# Mutating a helical minibinder against a YopX domain protein

The starting design was a 92-residue minibinder that laid its second and fourth helices against a surface made mostly of loops on the target, a YopX protein domain-containing protein from Bacteroidota. All structures and outcomes here were computed, and none was measured.

Target sequence: MRVKCKYCDVDLTDDLKEVQAPRQLKEVDGEDFIDRGQFFISDGEYYSGTKNQIIINKDDLRNSKNHPDLSRLNGCCGLDGLDGLNKVCVNGHEIGTEKSDCWIAHSIIFDNEKIKIE

Starting binder: GLSVRETLVALNRRMELVAQGRLSKQNLLQDTHDMAKGFSDPGELQQIISEFQRQAAATTDPDRRKRLAAVIFVIAREKREVEERNALARLQ

Predicted starting complex, target first:
Amino acid sequence: MRVKCKYCDVDLTDDLKEVQAPRQLKEVDGEDFIDRGQFFISDGEYYSGTKNQIIINKDDLRNSKNHPDLSRLNGCCGLDGLDGLNKVCVNGHEIGTEKSDCWIAHSIIFDNEKIKIE
Amino acid sequence: GLSVRETLVALNRRMELVAQGRLSKQNLLQDTHDMAKGFSDPGELQQIISEFQRQAAATTDPDRRKRLAAVIFVIAREKREVEERNALARLQ
């Protein structure tokens, strides 16, 4: 599965493989929630507000940059993702939320209405 | 919005749910952020911070201390944003 920007069709990931079991996911501060090369479709149990959203390793996100609205980029030693969408594609379209602060597990959570899957 | 007391009760309960594995830390911090945004008085946010600092000093549970520290950090950031907005308003 590959994720693309819905509006400009730029690739946001390479091909990713689905995590087969939720127990492979890691909720450890400062560490990756999910391994590189994988995606997880949230069941809403860990991140209750993210049911059906696609979650990936932060290092698998391509052709993207931080949101230009600096008020979305809060965090101590990374992005905490508490102020809404904080990632855009290279053409400036909103795509998702990076969580990369040192006291949370690291991931990218896509906004399913802003992306498409191939 | 919630009062200071209601916010303290709500966030203490949520931290307990996280300890029990019934709420994620991510949801706790998002709720903390959303509740803190309901305050326009930085003094009230400071009252919340001071009480959680007292709880952090009193607990022997390192995991609870970490949860309190994260909650305090989120509230302190909102307090600073409120103070900055108030200062800007006085300059206009």

Just ahead of helix 2, binder Ser24 hydrogen-bonded to the backbone of target Tyr46. Along the helix, Lys25 paired with target Asp29, Gln26 lay against target Tyr46, Tyr47, Lys99 and Ile104, and Gln30 and His33 met target Leu82. Binder Leu29 and Ala70 both rested on target Trp103. Further along helix 4, Phe73 touched target Cys76, and Arg77 reached target Asp80 and Asp83.

## N27R/R64T

The predicted change in binding for N27R/R64T was a decrease. Binder Asn27 had hydrogen-bonded to target Ser48, while Arg64, on helix 4, had no steady partner. The mutant could not be placed reliably, so crowding by the long arginine at 27 is only a guess. The starting design remained the parent.

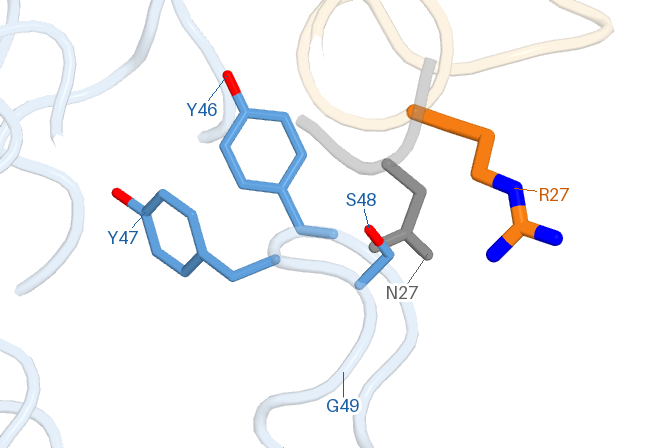
N27R near target Tyr46, Tyr47 and Ser48, with the old side chain gray, the new one orange and target residues blue. The close-ups each come from a single predicted structure, whose polar contacts are dashed; only those that persist from model to model count as bonds in the text.

## R77K

Incorporating R77K was predicted to leave affinity about the same. Lysine kept the arginine's packing against target Asn74 and its salt bridges to Asp80 and Asp83, suggesting that either positive side chain suits this acidic loop. The parent kept Arg77.

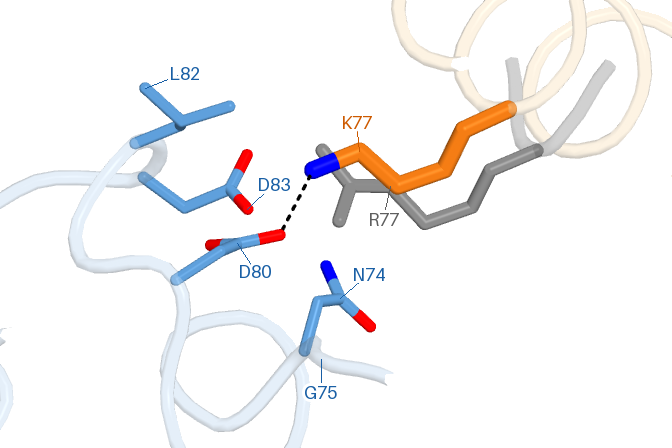
R77K beside target Asn74, Asp80 and Asp83.

## H33N

After H33N, the binder was expected to bind much as before. Like histidine, asparagine lay against target Leu82 and hydrogen-bonded to its backbone. The hydrogen bond to target Asp83 disappeared, apparently at little cost. The mutation was not retained.

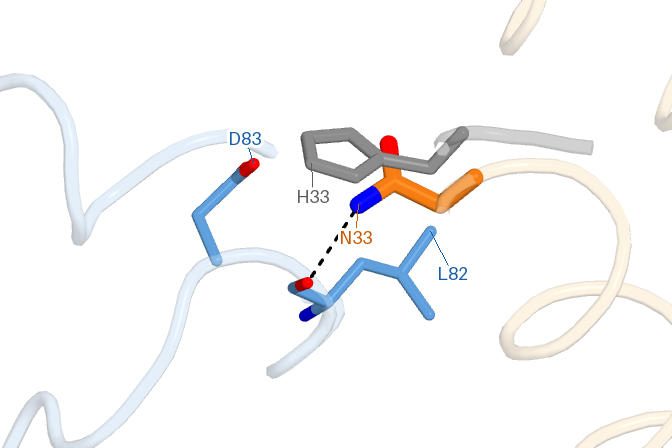
H33N with target Leu82 and Asp83.

## F73L

The computed binding change for F73L was essentially nil. This helix 4 position traded target Cys76 for Trp103. Binder Lys25 and Gln26 gained backbone hydrogen bonds to target Glu27, while binder Arg77 lost its bridge to target Asp83. These shifts may have cancelled out, and the parent stood.

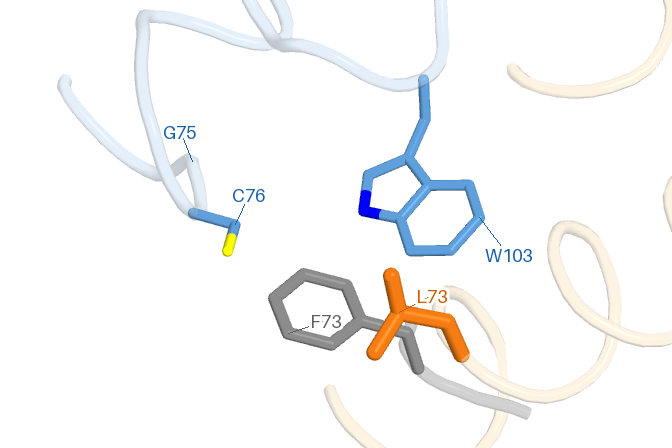
F73L among target Gly75, Cys76 and Trp103.

## Q26Y/N27E/R77Y

Introducing Q26Y/N27E/R77Y was predicted to reduce affinity. It replaced the binder side chains that hydrogen-bonded to target Lys99 and Ser48, along with the charge facing target Asp80 and Asp83. No trustworthy arrangement emerged to show which mattered, and all three mutations were dropped.

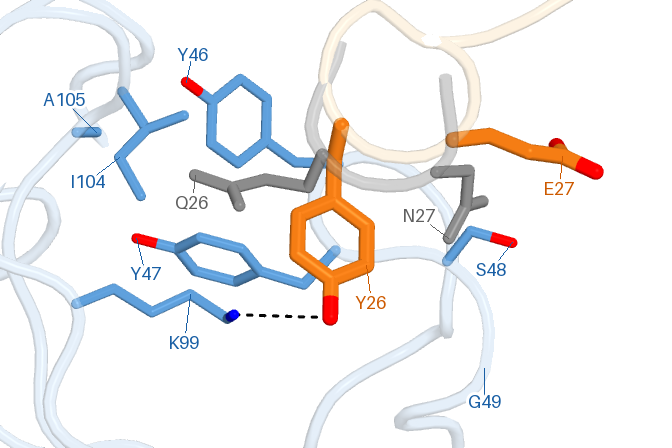
Q26Y and N27E near target Tyr46, Tyr47, Ser48 and Lys99.

## R77Q

With R77Q, the binder was expected to bind more loosely, and the parent stayed. The mutant's placement was uncertain, but neutral glutamine cannot form salt bridges with target Asp80 and Asp83. Since lysine had been tolerated, positive charge is probably what this position needs.

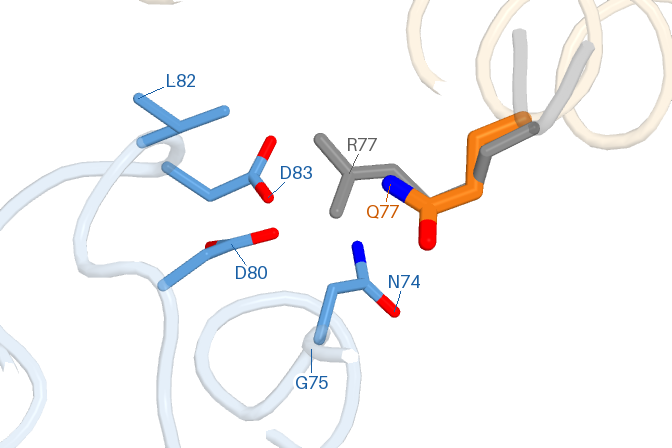
R77Q with target Asn74, Asp80 and Asp83.

## H33F/E81R

For H33F/E81R, the modelled change in binding was an increase, making this mutant the parent. Binder Phe33 gave up the histidine's hydrogen bonds but stayed against target Leu82, plausibly a better match for a nonpolar ring. On helix 4, Glu81 had only grazed target Asn74, and Arg81 found no steady partner, though the charge reversal may have suited the acidic neighbourhood.

Elsewhere, binder Asn27 gained a hydrogen bond to the backbone of target Glu45, while binder Lys25 and Gln30 lost theirs to the target backbone. Neither mutation can be credited alone.

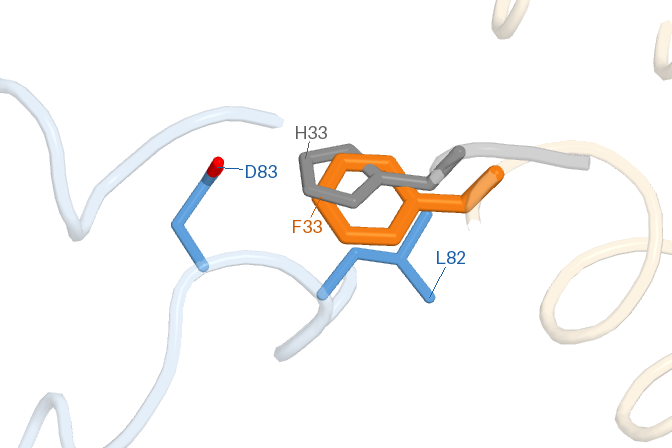
H33F beside target Leu82 and Asp83.

## Q26D

Incorporating Q26D was predicted to boost affinity greatly. Aspartate kept the glutamine's packing against target Tyr46, Tyr47 and Lys99 and added a salt bridge to that lysine. The charge pair seems to have far outweighed the loss of packing between this position and target Ile104, and between binder Lys25 and target Trp103. Asp26 was carried forward.

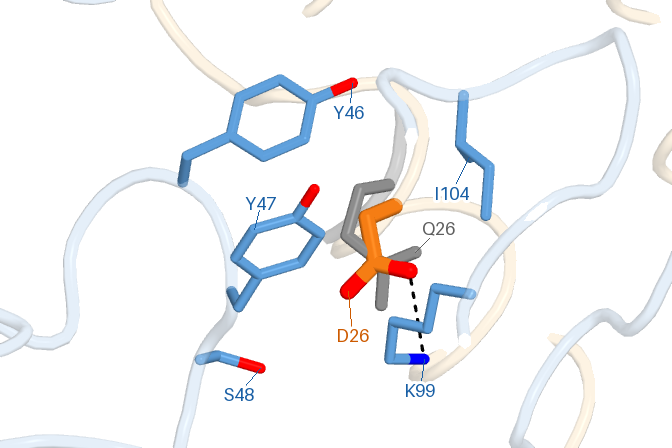
Q26D among target Tyr46, Tyr47, Lys99 and Ile104.

## V9T/A70R/E78I

After V9T/A70R/E78I, the binder was expected to bind more tightly, and all three mutations joined the parent. Binder Ala70 had touched only target Trp103, whereas arginine also reached Cys76 and formed a salt bridge with Asp101. Binder Lys25 and Leu28 settled against the tryptophan as binder Phe73 left it.

Positions 9, on helix 1, and 78, on helix 4, had no lasting target contact before or after. Arg70 is therefore the likeliest contributor, although it was never tested alone.

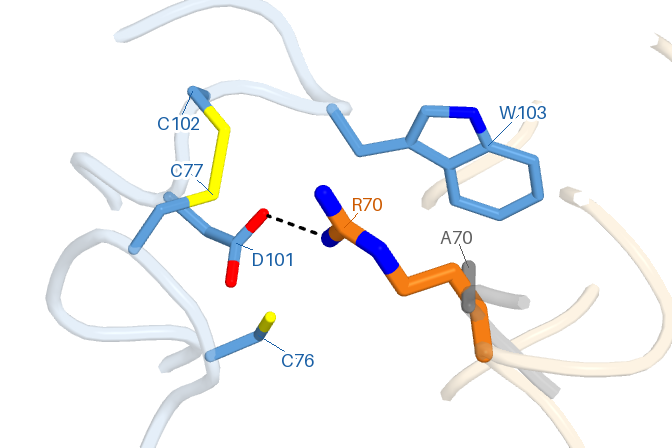
A70R near target Cys76, Asp101 and Trp103.

## R67F/R70Y/F73I

The predicted effect of R67F/R70Y/F73I on binding was a large decrease. Binder Tyr70 still met target Trp103 but lost Cys76 and the Asp101 salt bridge. Position 67 came away from target Trp103, and position 73 from target Gly75 and Cys76. Helix 4 seems to have lost much of its grip, and the mutant was set aside.

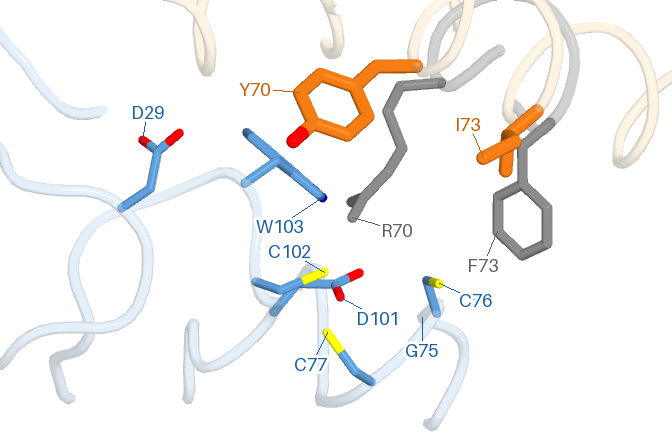
R70Y and F73I with target Gly75, Cys76, Asp101 and Trp103.

## K25M

Introducing K25M was predicted to reduce affinity sharply. Lysine had lain against target Asp29 and Trp103, forming a salt bridge with the former, and methionine merely brushed them. Binder Leu28 and Lys66 also lost the tryptophan. Methionine has similar length but no charge, which points to the ion pair as an anchor, one that a new bridge from binder Arg70 to target Asp29 did not replace. Lys25 stayed.

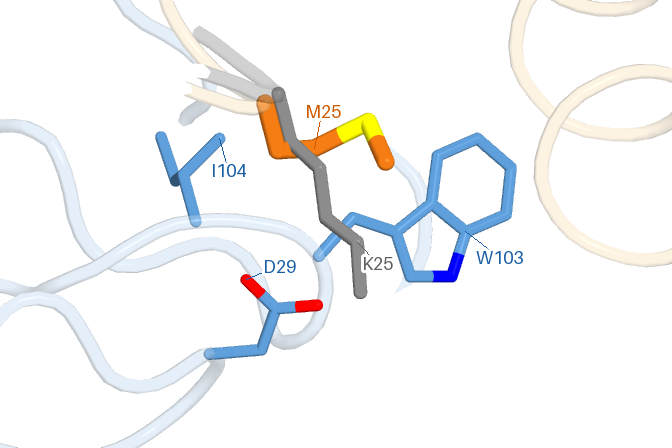
K25M beside target Asp29, Trp103 and Ile104.

## F33I/R67Q

With F33I/R67Q, the binder was expected to bind far more loosely. In the parent, which was kept, Phe33 covered target Leu82 and Asp83, and Arg67 leaned on target Trp103. A β-branched isoleucine may fit helix 2 poorly, but without a dependable model of the complex the cause remained open.

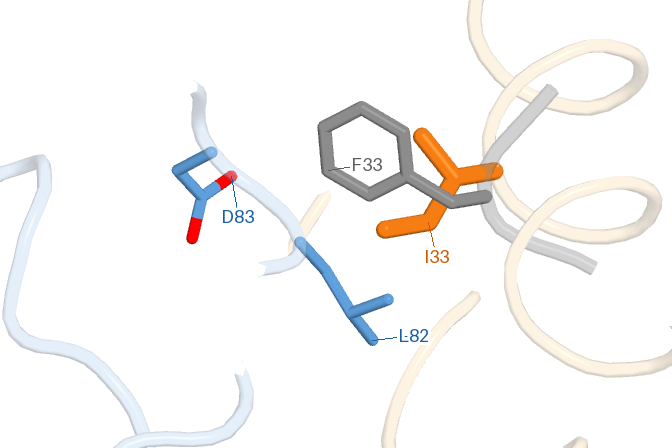
F33I with target Leu82 and Asp83.

## Q30W/K66V

For Q30W/K66V, computed binding fell steeply, and neither mutation was kept. Binder Gln30 had rested against target Leu82, and binder Lys66 against target Trp103. Tryptophan may be too bulky at 30, though the mutant gave no convincing placement in which to check this.

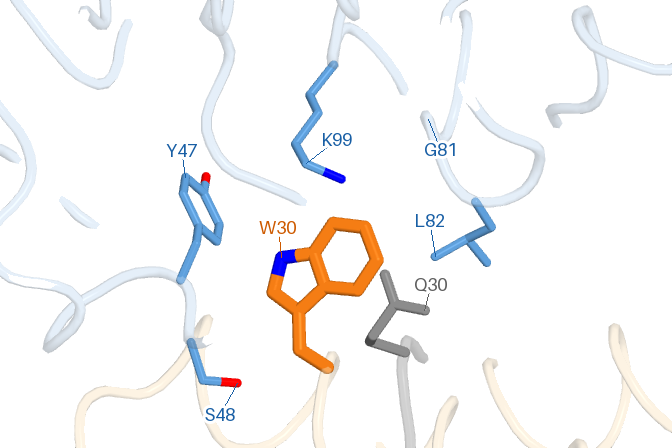
Q30W near target Tyr47, Ser48, Leu82 and Lys99.

## L29A/F33Q/R70F

Incorporating L29A/F33Q/R70F was predicted to weaken affinity greatly. Binder Ala29 still touched target Leu82 and Trp103, but Gln33 exchanged packing for hydrogen bonds to target Asp83 and the Leu82 backbone. Binder Phe70 held target Trp103 while losing Cys76 and Asp101. Reduced nonpolar cover and the missing salt bridge could both have contributed. The parent was unchanged.

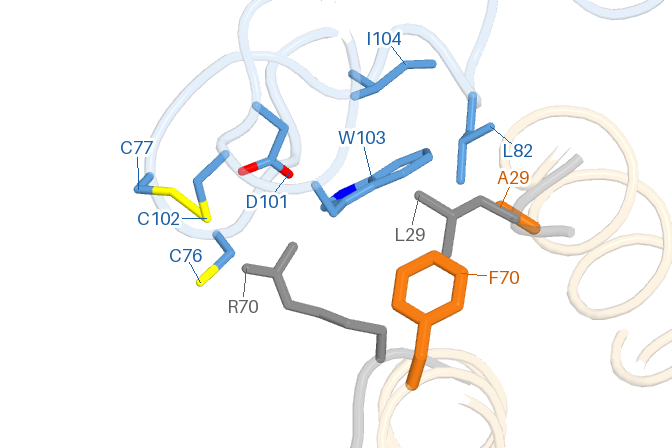
R70F and L29A among target Cys76, Leu82, Asp101 and Trp103.

## S24E/K25R/F33M

After S24E/K25R/F33M, much looser binding was predicted, and the mutant was discarded. The original side chains had engaged target Tyr46, Asp29 and Leu82, respectively. Keeping a positive charge at 25 and a nonpolar residue at 33 was not enough in this combination, and the complex was too uncertain to show why.

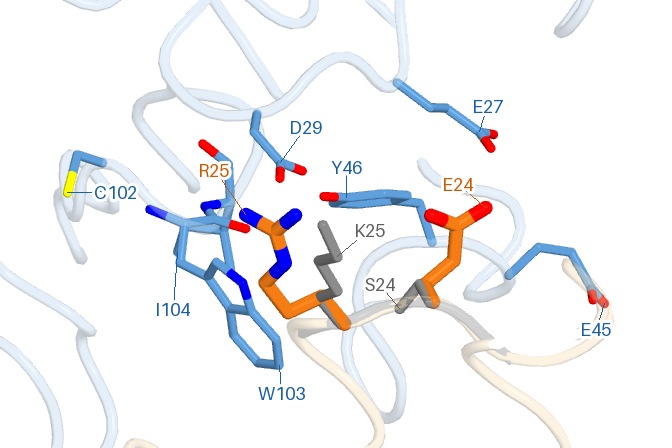
K25R and S24E, laid onto the parent's pose, near target Glu27, Asp29, Glu45 and Tyr46.

## R81H

The modelled binding change for R81H was a decrease. Although initially unpartnered, binder Arg81 formed a salt bridge with target Asp83 in this parent. Histidine, shorter and mostly neutral, scarcely reached the aspartate, which probably explains the loss. Arg81 was retained.

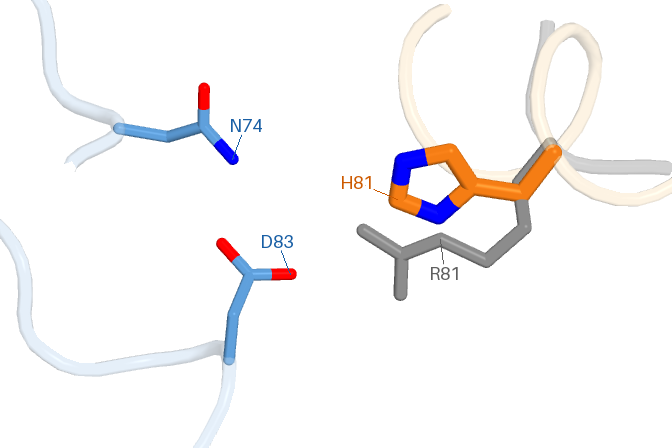
R81H beside target Asn74 and Asp83.

## K66E

Introducing K66E was predicted to make little difference to affinity. Glutamate lay against target Trp103 as lysine had, so this helix 4 contact may depend on the side chain's methylene groups more than on its charge. The parent kept Lys66.

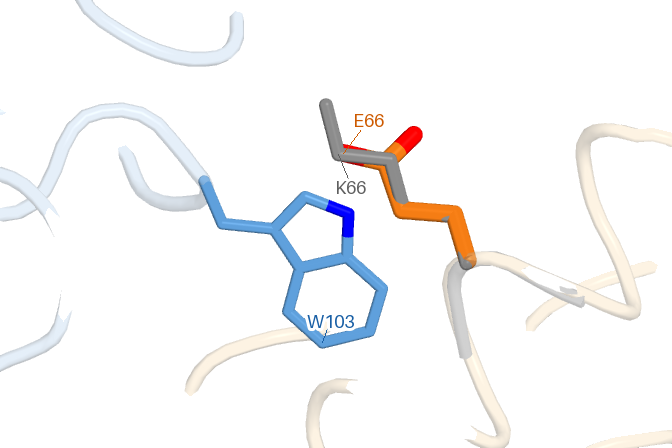
K66E with target Trp103.

## What the target wants from a binder

The best design carried V9T/Q26D/H33F/A70R/E78I/E81R. Its interface was confidently modelled, and its predicted binding was far better than that of the start.

Final binder: GLSVRETLTALNRRMELVAQGRLSKDNLLQDTFDMAKGFSDPGELQQIISEFQRQAAATTDPDRRKRLARVIFVIARIKRRVEERNALARLQ

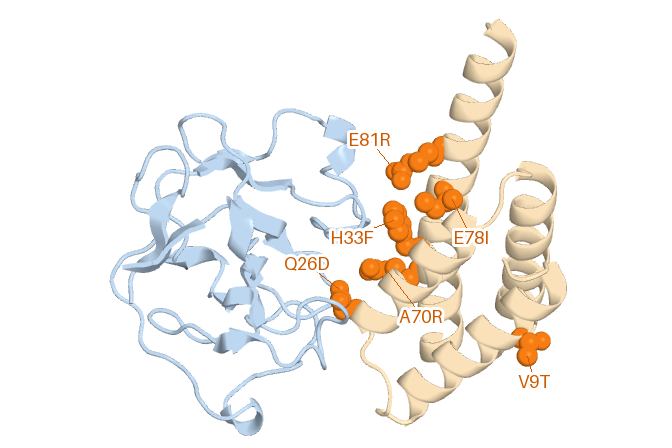
The whole final complex, with the target pale blue, the binder pale orange and side chains that differ from the start as orange spheres.

The predictions favor charges matched to the target along both contacting helices. Single mutations support aspartate at binder position 26 facing target Lys99, lysine at 25 facing target Asp29, arginine or lysine at 77 facing target Asp80 and Asp83, and arginine at 81 facing that same Asp83. Arginine at 70, facing target Asp101, fits the pattern, though its evidence came only from combined mutations.

Between these charges, the models favor covering target Leu82 with binder Leu29, Gln30, Phe33 and Val74, and surrounding target Trp103 with binder Leu28, Leu29 and long side chains at 25, 66, 67 and 70. The binder's small polar Ser24 and Asn27 supply hydrogen bonds to the target loop from Glu45 to Ser48. Position 66 tolerated charge reversal, and 73 accepted leucine in the starting design.

The clearest thing to avoid is a neutral residue at 25, 77 or 81. Aromatics at 70, bulky residues at 26, 27 or 30, and replacements for Phe33 also accompanied weaker predicted binding, but always alongside other mutations, so those warnings are less certain.